The starting design is a 91-residue helical minibinder that lays its fourth helix against Migration and invasion enhancer 1, a protein from tephritid flies.

Target sequence: MENLNKISTAMGKSIQVDVEHCGLCAAHARQCRSLQKYIMNEQPDTDLVCRAGRRGSFEVVINGMLVHSKLQTQAFPSQDDILQRVKNVQAGLPPNYIKAENICTLM

Starting binder: SLAKKVIKKIISNLSKKELKGLVGENMNADMINYLLEEFLKEMGVDTSDKDAKMDASLDFYEAYPYAILEILREKGYNDLAERLRKEYDLN

Along that helix, binder Met54, Leu58 and Tyr61 rest on the target, while Lys50 forms a salt bridge with target Asp47, Asp51 and Asp55 with target Arg33, and Glu62 with target Arg30. Binder Asn33 hydrogen-bonds to the backbone of a target strand, and binder Met27, Tyr64 and Tyr88 gather around Leu24 in a target loop. All structures and effects on binding described here are computed, not measured.

Q: What happens when the starting design takes E25L, I32D and L58Q?

A: Predicted affinity falls. The binder adopts a different pose: Asp32 trades packing on target Gly23 and Ala52 for a salt bridge with Arg55, and Gln58 leaves target Ala29 and Arg30 for Arg51. Binder position 25 still only grazes the target. Making two hydrophobic contacts polar may be the cost, but no mutation is isolated.

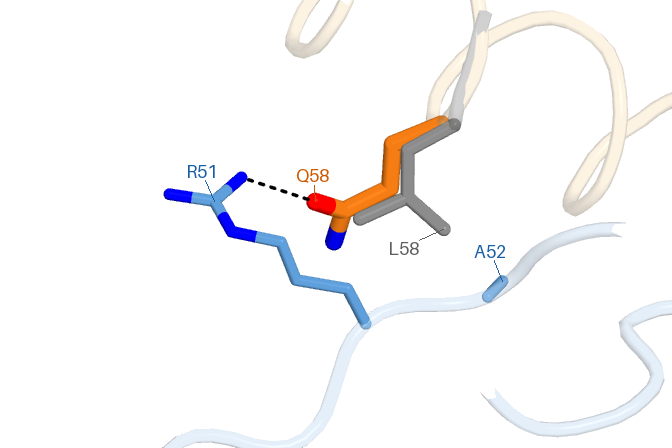
L58Q near target Arg51 and Ala52, with the old binder laid onto the new pose, the old side chain gray, the new one orange and target residues blue. Throughout, dashed lines are the polar contacts of just the one model drawn; the text follows the consensus of the predictions, so the two can differ.

Q: How does the mutant with L22F, M27Q and N33D fare?

A: Predicted binding is far weaker, and no reliable pose emerges. In the starting binder, Leu22 brushes target Leu24, Met27 covers target Gly23, Leu24 and Arg55, and Asn33 bonds to the backbone of target Ala52. Aspartate lacks asparagine's hydrogen-bond donor, one possible cause among several.

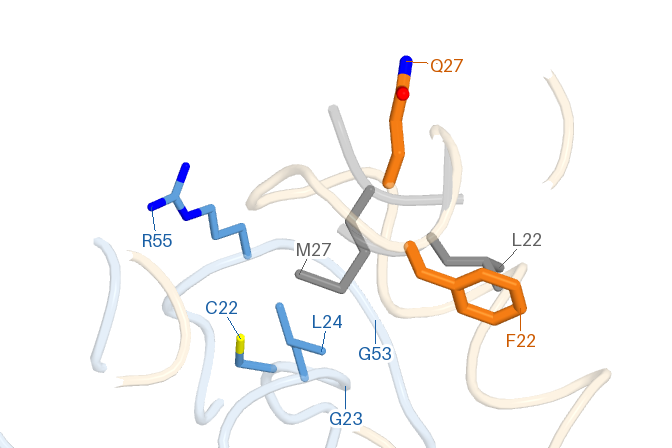
M27Q and L22F, laid onto the earlier pose, near target Gly23, Leu24 and Arg55.

Q: What does E87D do in the fifth helix?

A: It is predicted to be neutral. The shorter acid loses the salt bridge to target Arg55, and some packing on target Leu24 and Ala52 disappears elsewhere. That bridge appears dispensable.

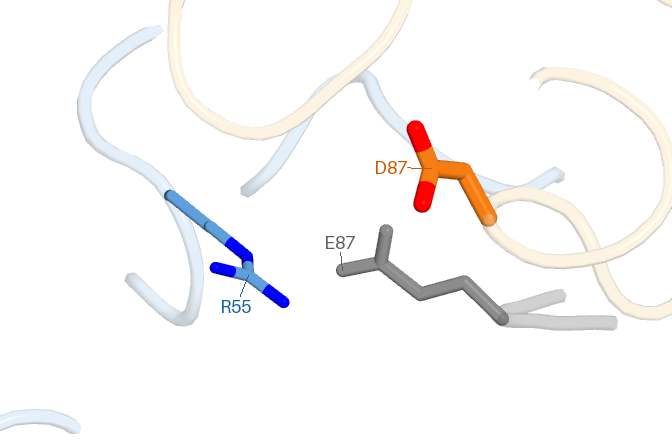
E87D beside target Arg55.

Q: What about N33Q in the third helix?

A: Predicted affinity falls sharply. Binder Asn33 lies against target Arg51 and Ala52 and hydrogen-bonds to the latter's backbone, whereas the mutant cannot be placed with confidence. Glutamine offers the same amide one carbon farther out, so exact reach probably matters here.

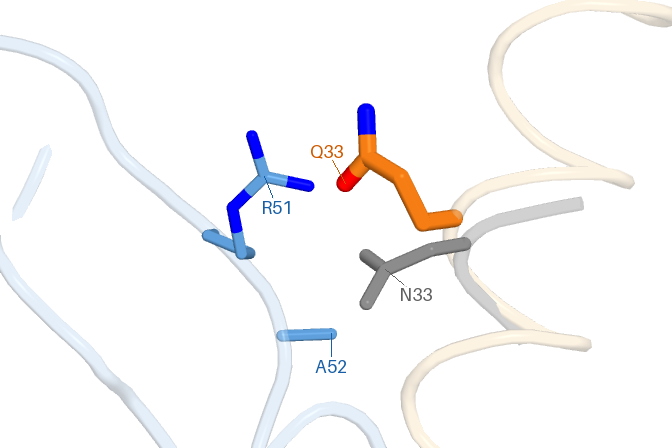
N33Q beside target Arg51 and Ala52.

Q: How does the loop mutation M27S compare?

A: Predicted binding is about the same. Serine gives up methionine's contacts with target Gly23, Leu24 and Arg55, and binder Val23 also leaves Leu24. This loop packing seems to contribute little in the starting design.

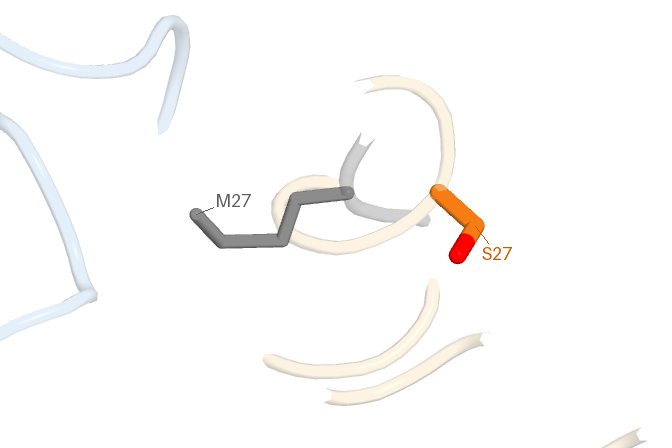
M27S, with the old binder laid onto the new pose and no target residue near enough to draw.

Q: What follows from M54Y in the fourth helix?

A: Predicted affinity rises greatly, and this mutant becomes the current lead. Tyrosine meets the same target residues as methionine: Arg33 and Gln36 on a helix and Cys50 on a strand. Elsewhere, packing is gained on target Arg54 and Ala26, and some is lost on Leu24 and Ala52. A rigid ring with a polar tip may fit this partly polar site better than a flexible chain.

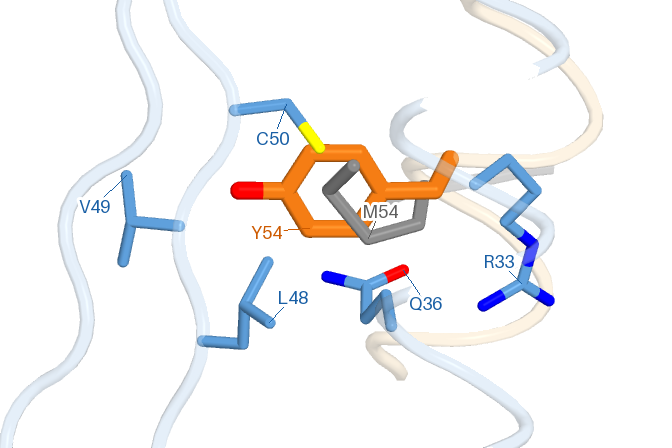
M54Y among target Arg33, Gln36 and Cys50.

Q: What if the current lead takes E25K, D55I and Y88L?

A: The combination is computed to be highly unfavorable and yields no trustworthy pose. It removes the acid at binder position 55 that pairs with target Arg33, and the ring at 88 that rests on target Leu24 and Cys25. It also puts a positive charge near target Arg55. Poorer charge matching is plausible, though the effects cannot be separated.

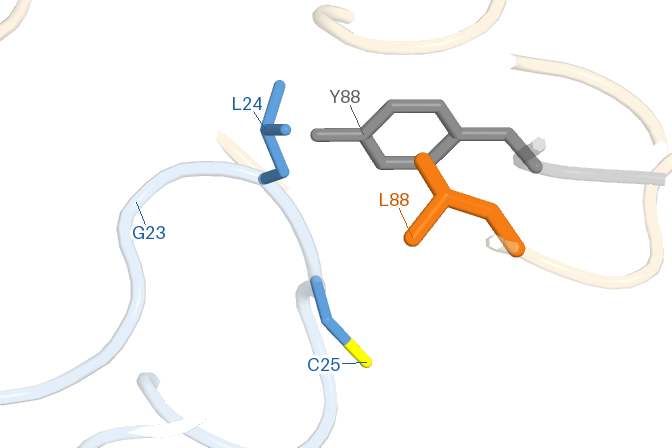
Y88L near target Gly23, Leu24 and Cys25.

Q: How does E87Q fare?

A: Predicted affinity hardly moves. Glutamine loses the salt bridge and only skims target Arg55 and Leu24. Binder Tyr64 gains a hydrogen bond to the backbone of target Gly23, while binder Met27 leaves target Arg54. The charge again looks optional.

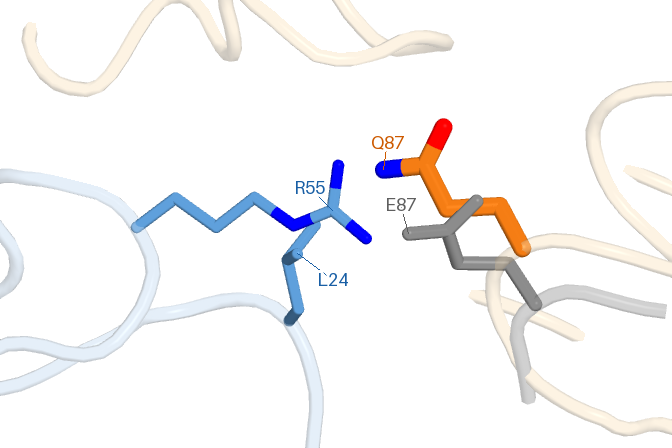
E87Q near target Leu24 and Arg55.

Q: What comes of combining D51Q, P65Y and E87M?

A: The set is predicted to be strongly deleterious, leaving the pose uncertain. The binder loses acids that pair with target Arg33 and Arg55, and a bulky ring replaces a proline at the edge of target Leu24. Because position 87 has tolerated other mutations, the first two are likelier causes.

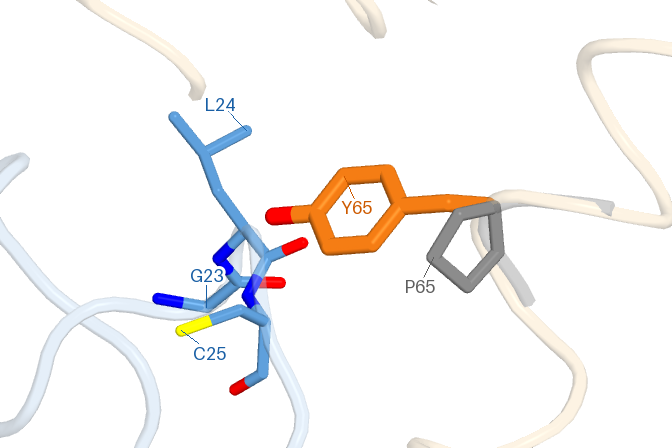
P65Y, laid onto the earlier pose, near target Gly23, Leu24 and Cys25.

Q: What does Y88K do in the fifth helix?

A: It is computed to be neutral. Like tyrosine, lysine lies against target Leu24 and hydrogen-bonds to its backbone, although the contact with Cys25 goes. A long chain ending in a donor apparently substitutes for the ring.

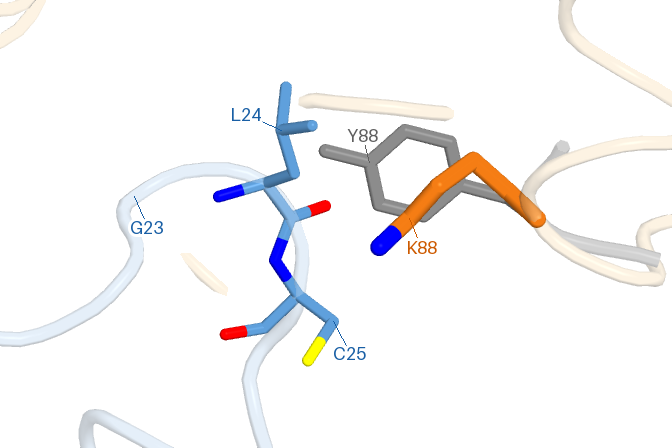
Y88K beside target Gly23, Leu24 and Cys25.

Q: And K50Y, E62R and Y88M together?

A: Predicted binding is much weaker, and the pose shifts. Binder Tyr50 exchanges the salt bridge with target Asp47 for contacts with Val49 and Cys50, including a backbone hydrogen bond. Binder Arg62 loses the bridge to target Arg30, which it would be expected to repel. Met88 still touches target Leu24, but binder Met27 lifts away. The new contacts seem unable to repay the lost charge pairs, though no single cause is established.

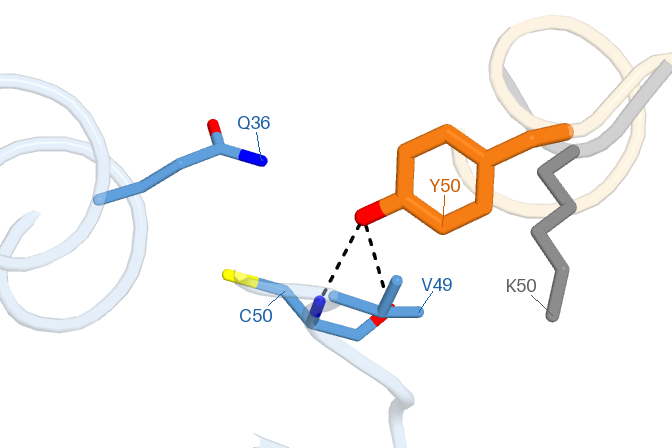
K50Y near target Gln36, Val49 and Cys50, with the old binder laid onto the new pose.

Q: What is the effect of Y54F?

A: Predicted affinity falls steeply, with no dependable pose. Only a hydroxyl is removed from the ring that meets target Arg33, Gln36 and Cys50, so aromatic bulk alone does not explain tyrosine's advantage. Methionine docks without a hydroxyl, perhaps because it can flex, whereas a rigid ring may need a polar anchor.

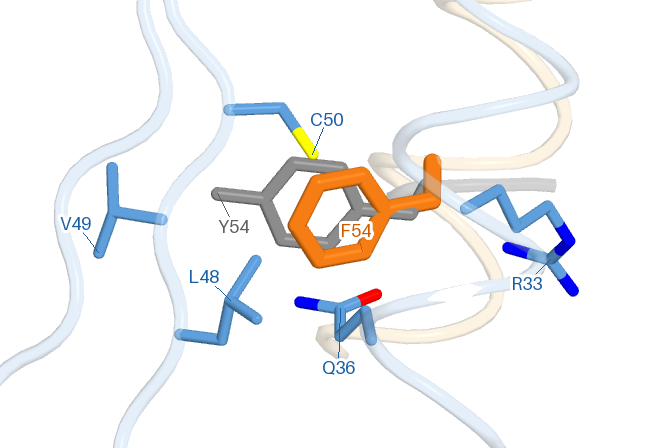
Y54F among target Arg33, Gln36 and Cys50.

Q: How does the loop mutation T47V compare?

A: Predicted binding is essentially unchanged. Neither threonine nor valine makes lasting contact with the target, which probably explains the indifference.

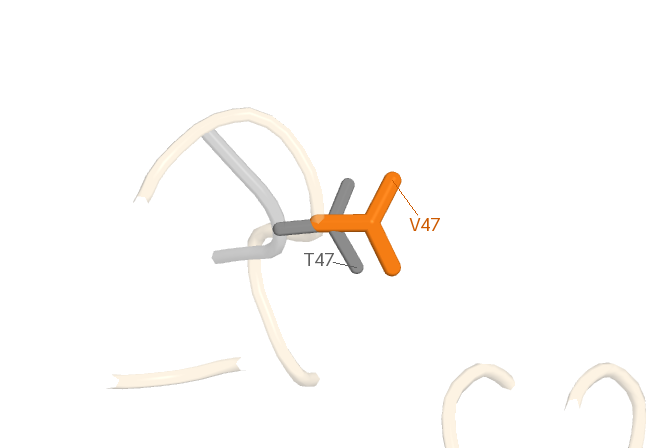
T47V, with no target residue near enough to draw.

Q: What happens with Y88F?

A: The mutation is predicted to be neutral. Phenylalanine stays against target Leu24 and Cys25 but loses the backbone hydrogen bond, while the backbone of binder Val23 gains one to target Arg55. This hydroxyl, unlike that of Tyr54, appears expendable.

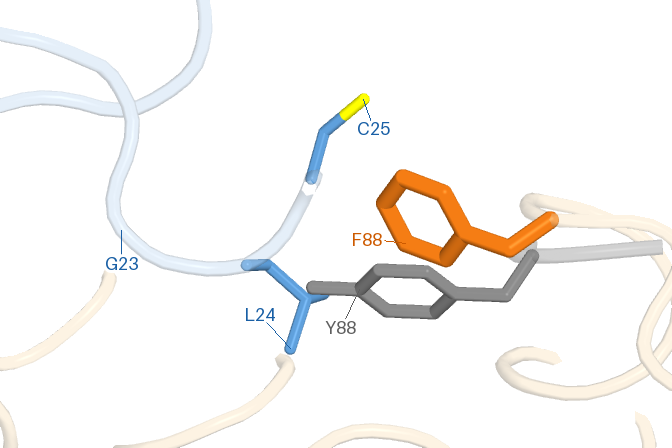
Y88F beside target Gly23, Leu24 and Cys25.

Q: What do L22F, M27Y and A29G do together?

A: Predicted affinity rises, and this mutant, which retains M54Y, becomes the current lead. Binder Tyr27 lies on target Leu24, Arg54 and Arg55 and hydrogen-bonds to the backbones of Gly23 and Gly53, where methionine offers only packing. Phe22 has no stable contact, and Gly29 only brushes target Ala52 and Gly53. Binder Gly24 and Tyr64 gain hydrogen bonds to target Arg55 and Gly23, respectively. Bridging the two target loops may help, but the gain belongs to the set.

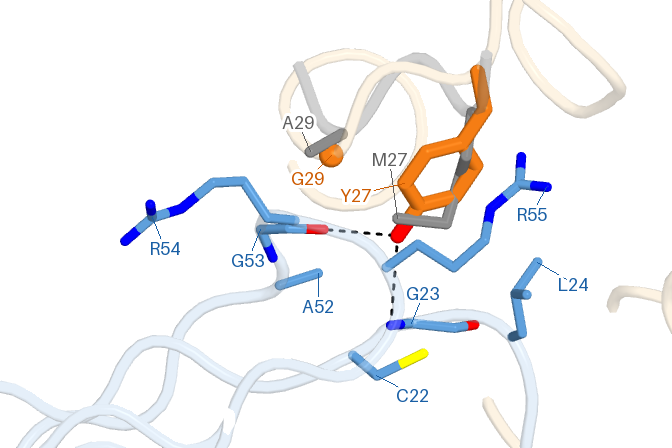
M27Y and A29G near target Gly23, Leu24, Gly53, Arg54 and Arg55.

Q: How does the current lead respond to D51Y?

A: The mutation is computed to be unfavorable. Tyrosine replaces the salt bridge to target Arg33 with a hydrogen bond to Asn41, and binder Lys50 picks up target Met40. The charge pair seems worth more than these additions.

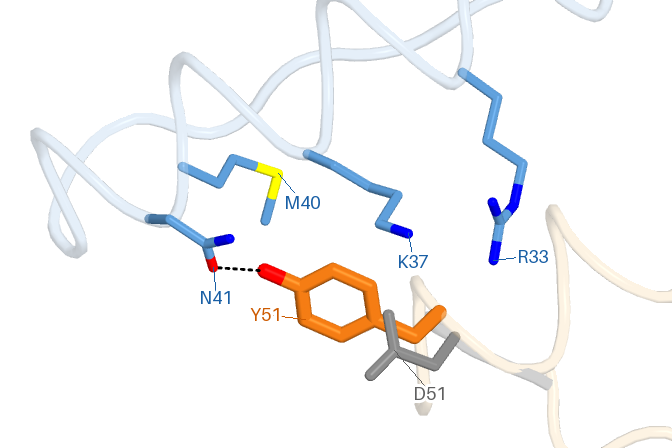
D51Y near target Arg33, Met40 and Asn41.

Q: What does the reversion Y27M do?

A: Predicted affinity stays about level, so the current lead keeps Tyr27. Methionine touches only target Leu24, losing both backbone hydrogen bonds, and binder Gly24 and Glu87 lose their bonds to target Arg55. The contacts do not explain why this costs so little, and the result cautions against crediting Tyr27 alone for the earlier gain.

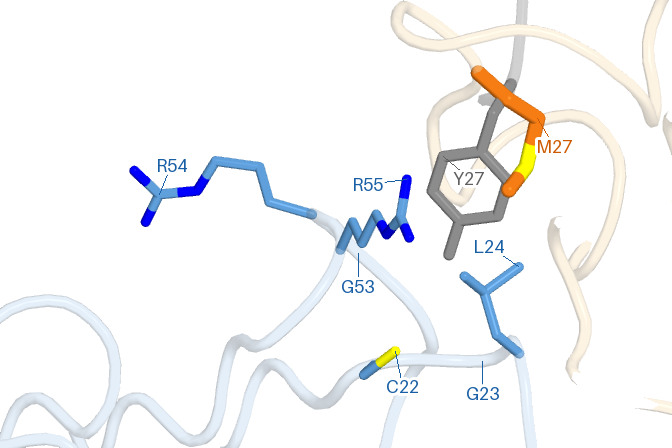
Y27M near target Gly23, Leu24, Gly53 and Arg55.

Q: What about I32V in the third helix?

A: It is predicted to be neutral. The smaller valine keeps target Ala52 but no longer reaches Gly23, suggesting that the latter contact adds little.

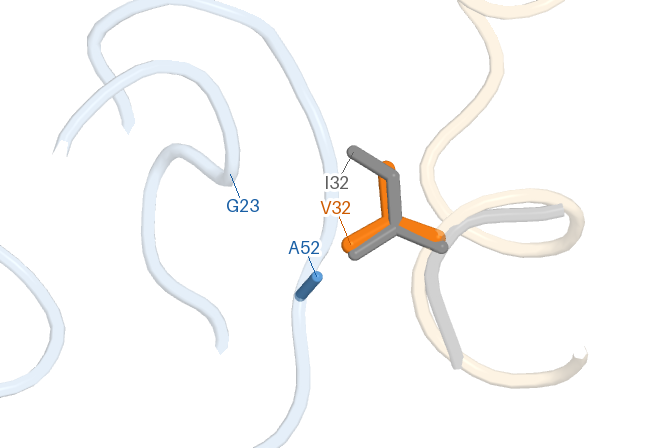
I32V beside target Gly23 and Ala52.

The best design carries L22F, M27Y, A29G and M54Y. Its interface is confidently modelled, and its predicted binding is far stronger than that of the starting design.

Final binder: SLAKKVIKKIISNLSKKELKGFVGENYNGDMINYLLEEFLKEMGVDTSDKDAKYDASLDFYEAYPYAILEILREKGYNDLAERLRKEYDLN

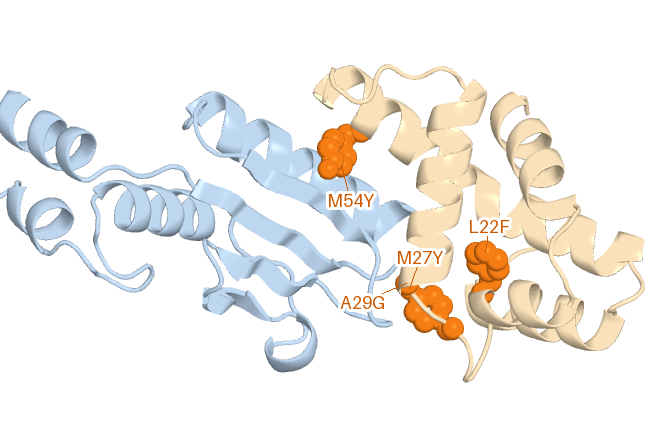
The final complex, with the target pale blue, the binder pale orange and side chains that differ from the start as orange spheres.

Against this target, the predictions most clearly favor tyrosine at binder position 54 and asparagine at 33. In the final model both hydrogen-bond to target strand backbone, at Cys50 and Ala52 respectively, and even their close relatives phenylalanine and glutamine are best avoided. The predictions also favor an acid at binder position 51, facing target Arg33. Keeping the charges of binder Lys50, Asp55 and Glu62, and hydrophobic side chains at 32 and 58, looks prudent, although that evidence comes from combined mutations.

Around target Leu24 and Arg55, the predictions allow more freedom. Binder Phe22, Tyr27 and Gly29 are favored as a group, yet position 27 also accepts methionine, 87 accepts aspartate or glutamine, and 88 accepts lysine or phenylalanine, both of which still reach Leu24. The main things to avoid are disturbing the two strand anchors and trading the fourth helix's salt bridges for extra bulk.